The target was a PIN domain-containing protein from a Micrarchaeota archaeon.

Target sequence, possibly one domain of the protein: MRKVLLDTNFLLVPYQFKVDIFTQVEELLEQAHAFIVPSGVIRELENLAKGKGKEGAAARFGIKLIRHHNPEKVESSGNVDDWILSYAKETGAIVATNDRKLRVKLKKNNVKVISLLSRSRVGVV

Starting nanobody, numbered sequentially along the chain: QVQLQESGGGLVQAGGSLRLSCAVSGSSFRIIFMDWYRQAPGKQRELVASLSHTGNTIYADSVKGRFTITRDNAKNTVYLQMNSLKPEDTAVYYCHAVVTEPHEGYEFFEYWGQGTQVTVSS

A model of the two together, with the target as the first chain:
């Protein structure tokens, strides 16, 4: 079973771009998989959700998606990006992120990455 | 296009019950979420209950155990059963839908009802 780790900026996409990331990832991978959300990502979303602007709204929408999908929550510590890289290297998890710097590090370490490719599509990069 | 029409609001005494209805009509879309939100005077609109297309439900902590969201597919209607009502439940209640278009891109669209007033007297 493949594991797909969801980064904060990827979880903002559904509101920001009107994209159903869960359905698109499911179709992209064509097999059963488990979504994973690190505790550090949840904390980042919760902090953003306090804001009154569009980013706050995007974070609140992302949290609602997490509550409905009920993905596996994994305890993380320290810098979120560093933890994500280490976890993906150890477990072979796919990482869903739009962070260009993190994507470069992940690809250098042979980690499969899913990102937003256009206004309306996600895909493997 | 999806249209949402709420009904069932009104005045009720504390401890009473109401059932809100949201009739859903429009073109062919796949509904992702059907939600109830509420907004009390001077407060921000808050999520009360959400029902996914797979049947999963979530509730605000303040209403858990008292409110139930359900759907009747034959009538194309979503309900909010509100029991053990308290004065703090007084608000305008809004039906909300998140739908997707079955084109490439799988875009979300949001639709809101006009709202129905619920007033709970002590």

All structures were computed rather than measured, so every effect on binding should be read as a prediction.

## Candidate 1: F108W

Once F108W was made, the predicted interaction with the target was strengthened. In CDR3 of the starting binder, F108 lay against target residues P14, K18, V19, D20 and F61, with a hydrogen bond between its backbone and that of K18. Tryptophan kept that bond and the packing on P14, D20 and F61. It gave up packing on K18 and V19, but reached L65 and formed a hydrogen bond to D20, while binder L47 came against target K64. The indole, larger than a phenyl ring and able to donate a hydrogen bond, may have suited this partly polar site in this binding orientation. The candidate became the parent.

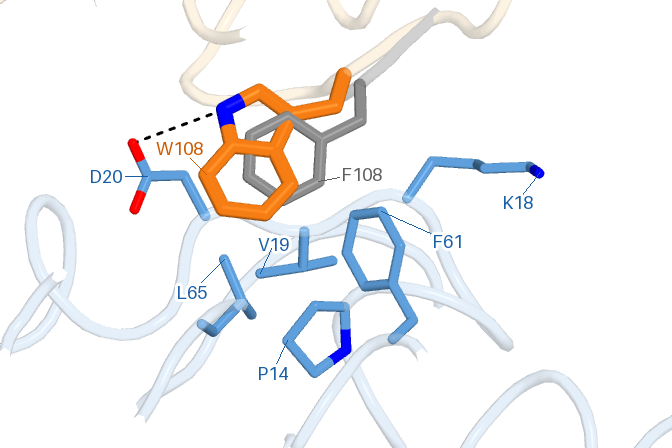
F108W beside target P14, K18, V19, D20, F61 and L65, with the old side chain in gray, the new one in orange and target residues in blue. The close-ups each come from a single predicted structure, whose polar contacts are dashed; the text follows the consensus of the predictions, so the two can differ.

## Candidate 2: S50N

The predicted outlook for binding after S50N was strongly negative. In the parent, S50 of CDR2 both touched target H68 and hydrogen-bonded to it. With asparagine, the complex could not be modelled reliably, so there were no new contacts to compare. Asparagine can also form hydrogen bonds, which suggests that its extra size was the difficulty so close to the histidine ring. S50 was kept.

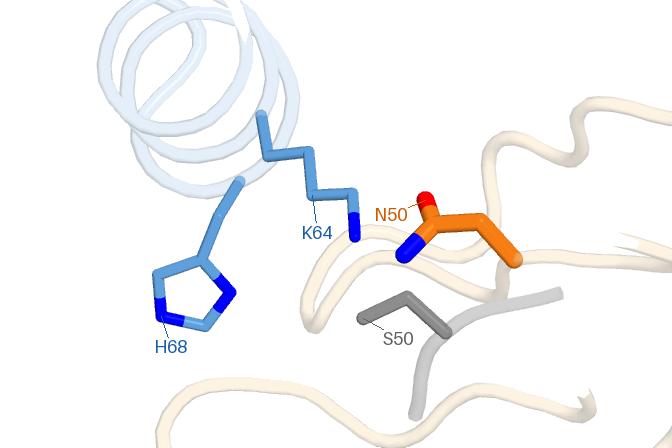
S50N near target K64 and H68.

## Candidate 3: E110D

With E110D, predicted affinity remained about that of the parent. E110, in CDR3, formed a salt bridge with target K18, and aspartate did the same despite being a methylene shorter. The long, flexible lysine could probably meet a carboxylate at either distance. The change was not carried forward.

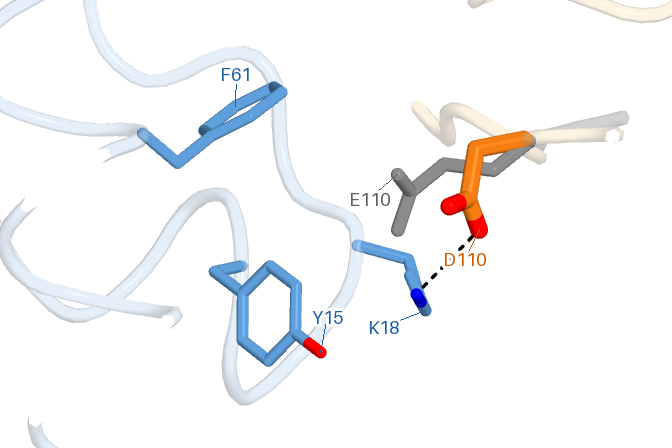
E110D with target Y15, K18 and F61.

## Candidate 4: I58F

I58F greatly weakened predicted binding. The CDR2 isoleucine had rested on K64, R67 and H68, along a helical face of the target, and the phenylalanine variant yielded no dependable binding orientation. Both side chains are hydrophobic, so shape is the likelier cause: a long, rigid ring may not have fitted where the compact, branched isoleucine did. The parent was unchanged.

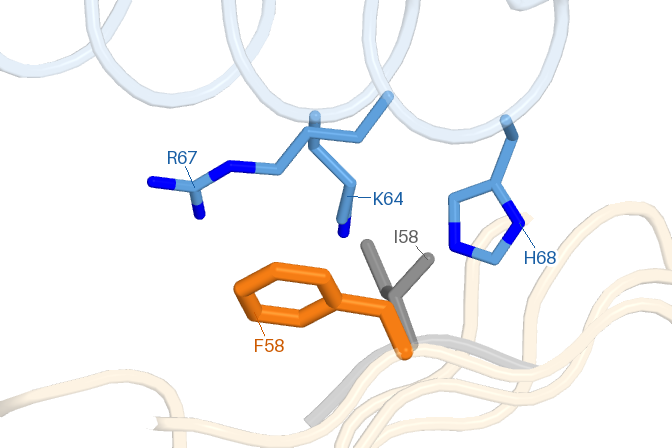
I58F alongside target K64, R67 and H68.

## Candidate 5: D35S and S50R

The effect of D35S and S50R together was to reduce predicted binding sharply. In the parent, D35 of CDR1 made a salt bridge with target K64, and S50 was hydrogen-bonded to target H68. The variant could not be placed on the target with confidence. Serine removed the charge that complemented K64, while arginine brought a bulky, positive group to an already basic surface. Either could have been responsible, and their effects could not be separated. Neither change was kept.

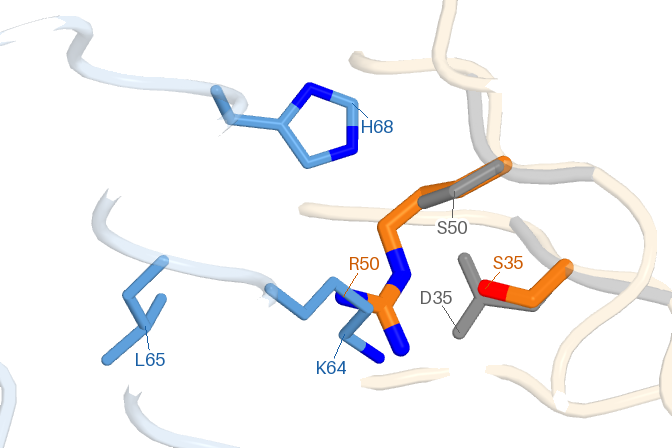
S50R and D35S near target K64, L65 and H68, with the variant laid onto the parent's pose.

## Candidate 6: N56S

Once N56S was introduced, the modelled interaction grew stronger. Asparagine at this CDR2 position hydrogen-bonded to target H68, and so did serine. Elsewhere, binder W108 lost its hydrogen bond to target D20, which suggests that this bond had not been essential. A smaller polar group may have sat more comfortably beside the histidine, but the contacts did not explain the gain. This candidate became the parent.

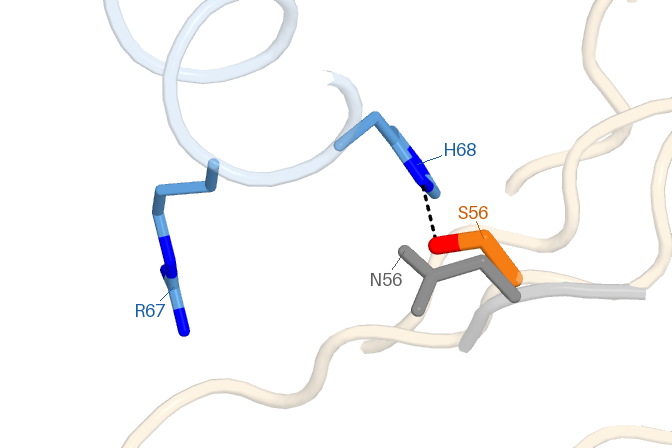
N56S next to target R67 and H68.

## Candidate 7: E107Q

The binding outlook for E107Q was predicted to be neutral. E107, in CDR3, only grazed target K18 and S120. Glutamine brushed the same residues, along with F17 and R119, without settling firmly against any. The negative charge apparently contributed little at this edge of the interface, and the parent was retained.

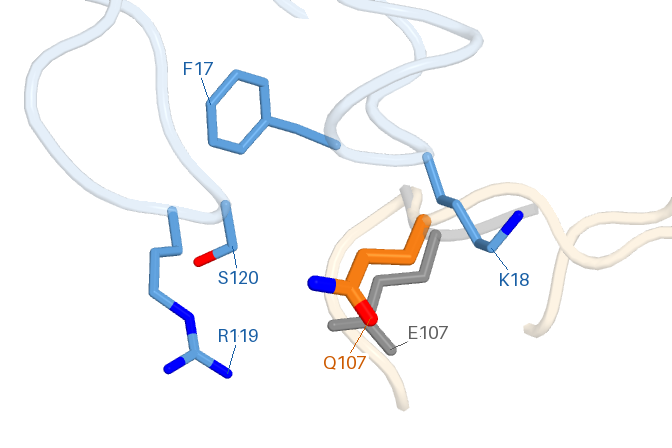
E107Q with target F17, K18, R119 and S120.

## Candidate 8: D35E

With D35E, predicted affinity fell far below that of the parent. Binder D35 had packed against target K64 as well as forming a salt bridge with it, whereas the glutamate variant gave no reliable complex. Since the charge was conserved, the extra methylene may have crowded the lysine or carried the carboxylate out of position. This ion pair thus appeared far more sensitive to length than the one at binder position 110. D35 stayed.

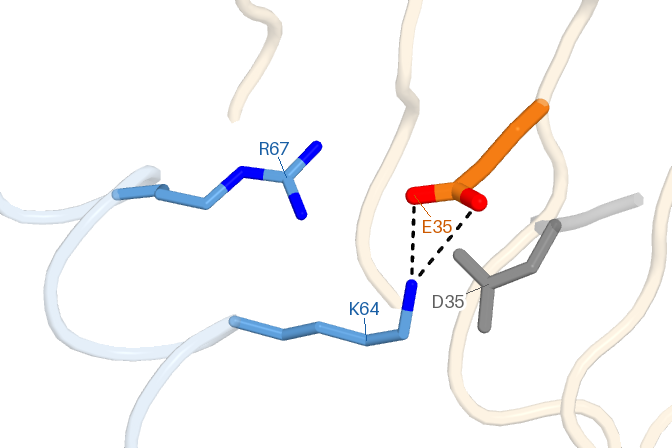
D35E near target K64 and R67.

## Candidate 9: Y59W

Y59W left predicted binding essentially unchanged. This CDR2 residue hydrogen-bonded to target R67 through its backbone, which tryptophan could do as well as tyrosine. A close approach of like charges, between the binder's own K64 and target R67, also disappeared without evident benefit. The change was not adopted.

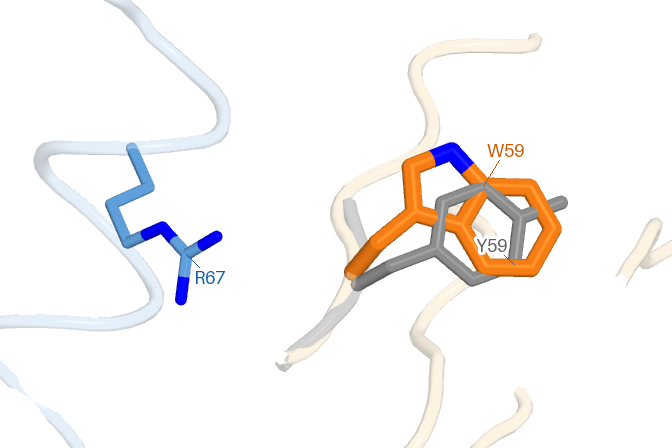
Y59W beside target R67.

## Candidate 10: V98F and Y106N

Taken together, V98F and Y106N, both in CDR3, boosted predicted binding. The binder also shifted on the target. V98 had touched only target F61, whereas F98 spread across Y15, A57, R60, F61 and K64. Y106 had lain on target T23, Q24 and E27, hydrogen-bonding to E27 and, backbone to backbone, to D20. N106 relinquished all of these, and its backbone bonded to K18 instead.

In the new orientation, binder I32 and F33 reached target F61, and binder Y37 hydrogen-bonded to target K64. Binder L47 and I58 no longer packed on that lysine, and the binder's K64 moved away from target R67. The new ring may have anchored the loop among aromatic and aliphatic groups, while removing the tyrosine may have freed it to move, but neither change could be credited alone. Both entered the new parent.

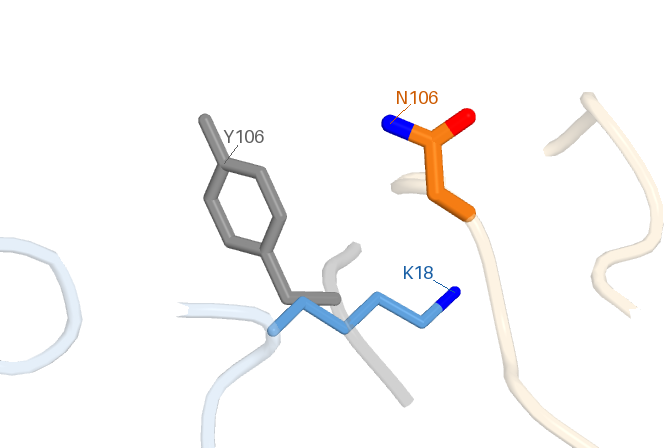
Y106N near target K18, with the old binder laid onto the new pose.

## Candidate 11: F33L and F98D

Once F33L and F98D were made, the predicted interaction was severely undermined. F33, in CDR1, had covered target F61, K64, L65 and H68, and F98 had occupied the adjoining patch around F61. No trustworthy complex emerged for the variant. Leucine offered less surface than the ring it replaced, and aspartate put a charge where there had been nonpolar packing. The latter seems the harsher substitution, although the pair did not establish this. Both were discarded.

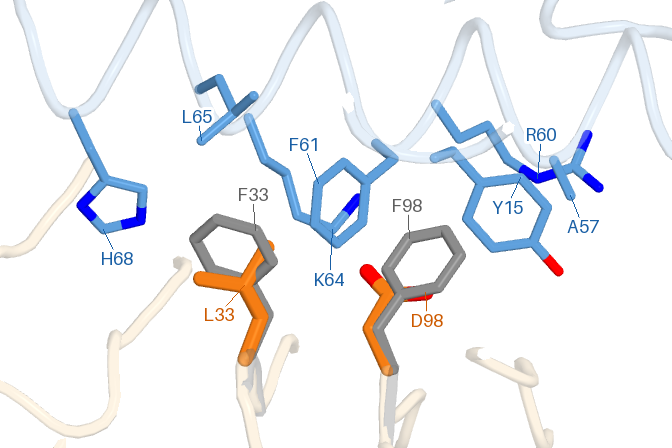
F98D and F33L among target Y15, A57, R60, F61, K64, L65 and H68, with the variant laid onto the parent's pose.

## Candidate 12: W108F

For W108F, which restored the starting residue, the predicted binding outlook was positive. Since the shift, W108 had been packing on target P14, Y15, K18 and F61, with a hydrogen bond from its backbone to Y15. Phenylalanine kept the packing on Y15, K18 and F61 but lost the rest, so the contacts alone did not account for the improvement. The preferred ring size probably depended on context: tryptophan suited the original orientation, and phenylalanine the shifted one with F98 also against F61. The candidate became the parent.

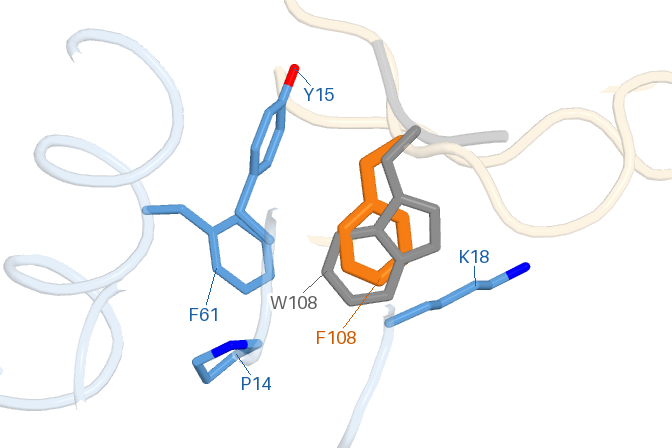
W108F against target P14, Y15, K18 and F61.

## Candidate 13: E107I

With E107I, the parent's predicted affinity was roughly retained. Binder E107 now made only glancing contact with target K18 and K54, and isoleucine just skimmed K18. As with glutamine earlier, the position seemed too peripheral for its chemistry to matter much. E107 was kept.

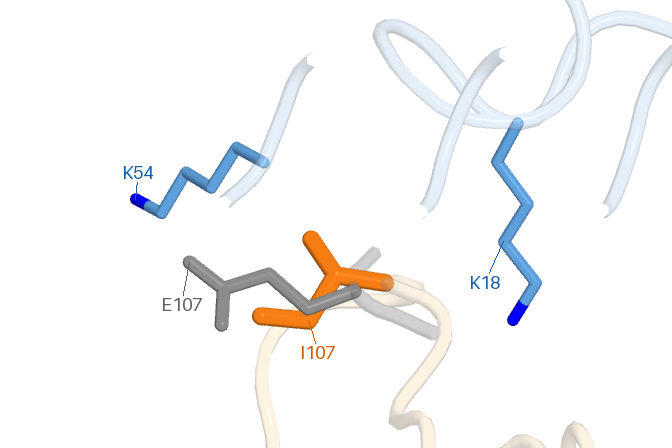
E107I near target K18 and K54.

## Candidate 14: F98H

F98H weakened predicted binding substantially. Histidine still touched target F61 and added a hydrogen bond to K64, but lost the phenylalanine's packing on Y15, A57, R60 and K64. Binder Y37 also lost its hold on target K64, and the backbone of binder Y59 no longer bonded to target R67. A smaller, more polar ring apparently could not fill this site, and the new hydrogen bond did not compensate. The parent stood.

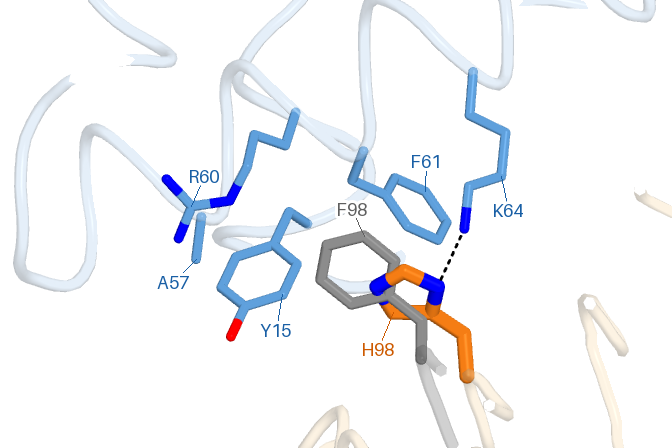
F98H among target Y15, A57, R60, F61 and K64.

## Candidate 15: F33Y and T54S

The net effect of F33Y and T54S was to leave predicted binding much as it was. Tyrosine preserved the packing of F33 on target F61, K64 and H68, though not on L65. Position 54, in CDR2, had no persistent contact as either threonine or serine. Hydrogen bonds appeared between binder Q44 and target K50, and between the backbone of binder G105 and target K18, without an overall gain. Keeping an aromatic ring at position 33 probably preserved the main interaction. Neither change was carried forward.

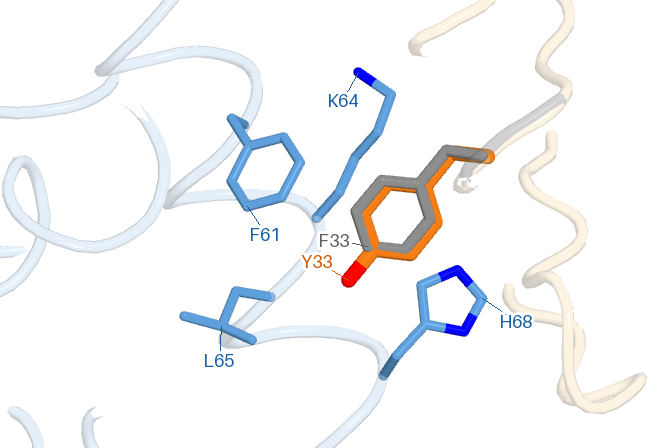
F33Y against target F61, K64, L65 and H68.

## The final design and the target's preferences

Candidate 12 was the best design overall, differing from the start by N56S, V98F and Y106N. It was predicted to bind far better than the starting nanobody, although confidence in its modelled interface was moderate.

Final sequence: QVQLQESGGGLVQAGGSLRLSCAVSGSSFRIIFMDWYRQAPGKQRELVASLSHTGSTIYADSVKGRFTITRDNAKNTVYLQMNSLKPEDTAVYYCHAFVTEPHEGNEFFEYWGQGTQVTVSS

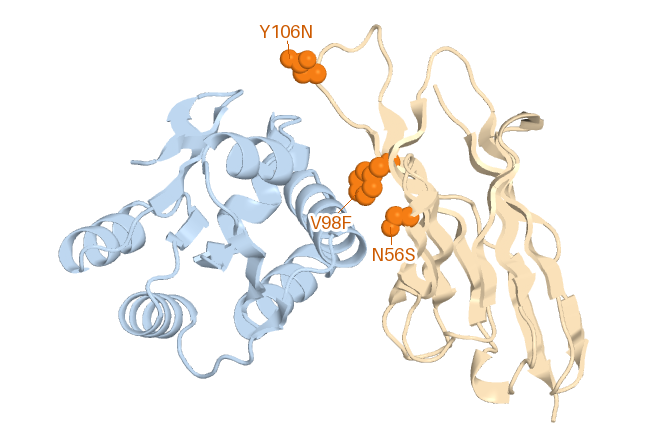
The final complex, with the target in pale blue, the binder in pale orange and side chains that differ from the start as orange spheres.

The predictions favored aromatic packing around target F61, supplied by binder F33, F98 and F108 with support from I32. Phenylalanine was preferred to histidine at position 98 and, in the final orientation, to tryptophan at position 108. Target K64 was best met by the short carboxylate of binder D35, with Y37 adding a hydrogen bond. Target H68 was enclosed by small polar side chains, S50, S52 and S56, and by the compact hydrophobic I58. At the margins, the binder's Y59 backbone bonded to target R67, T100 bonded to K18, and E110 had come to pair with R60.

The models argued against enlarging binder positions 35, 50 or 58, even with similar chemistry, and against polar or charged replacements for F98. The substitutions tried at positions 59, 107 and 110 made little difference. Overall, the predictions favored a binder that covered the F61 patch with nonpolar rings and approached K64 and H68 with short, closely fitting side chains.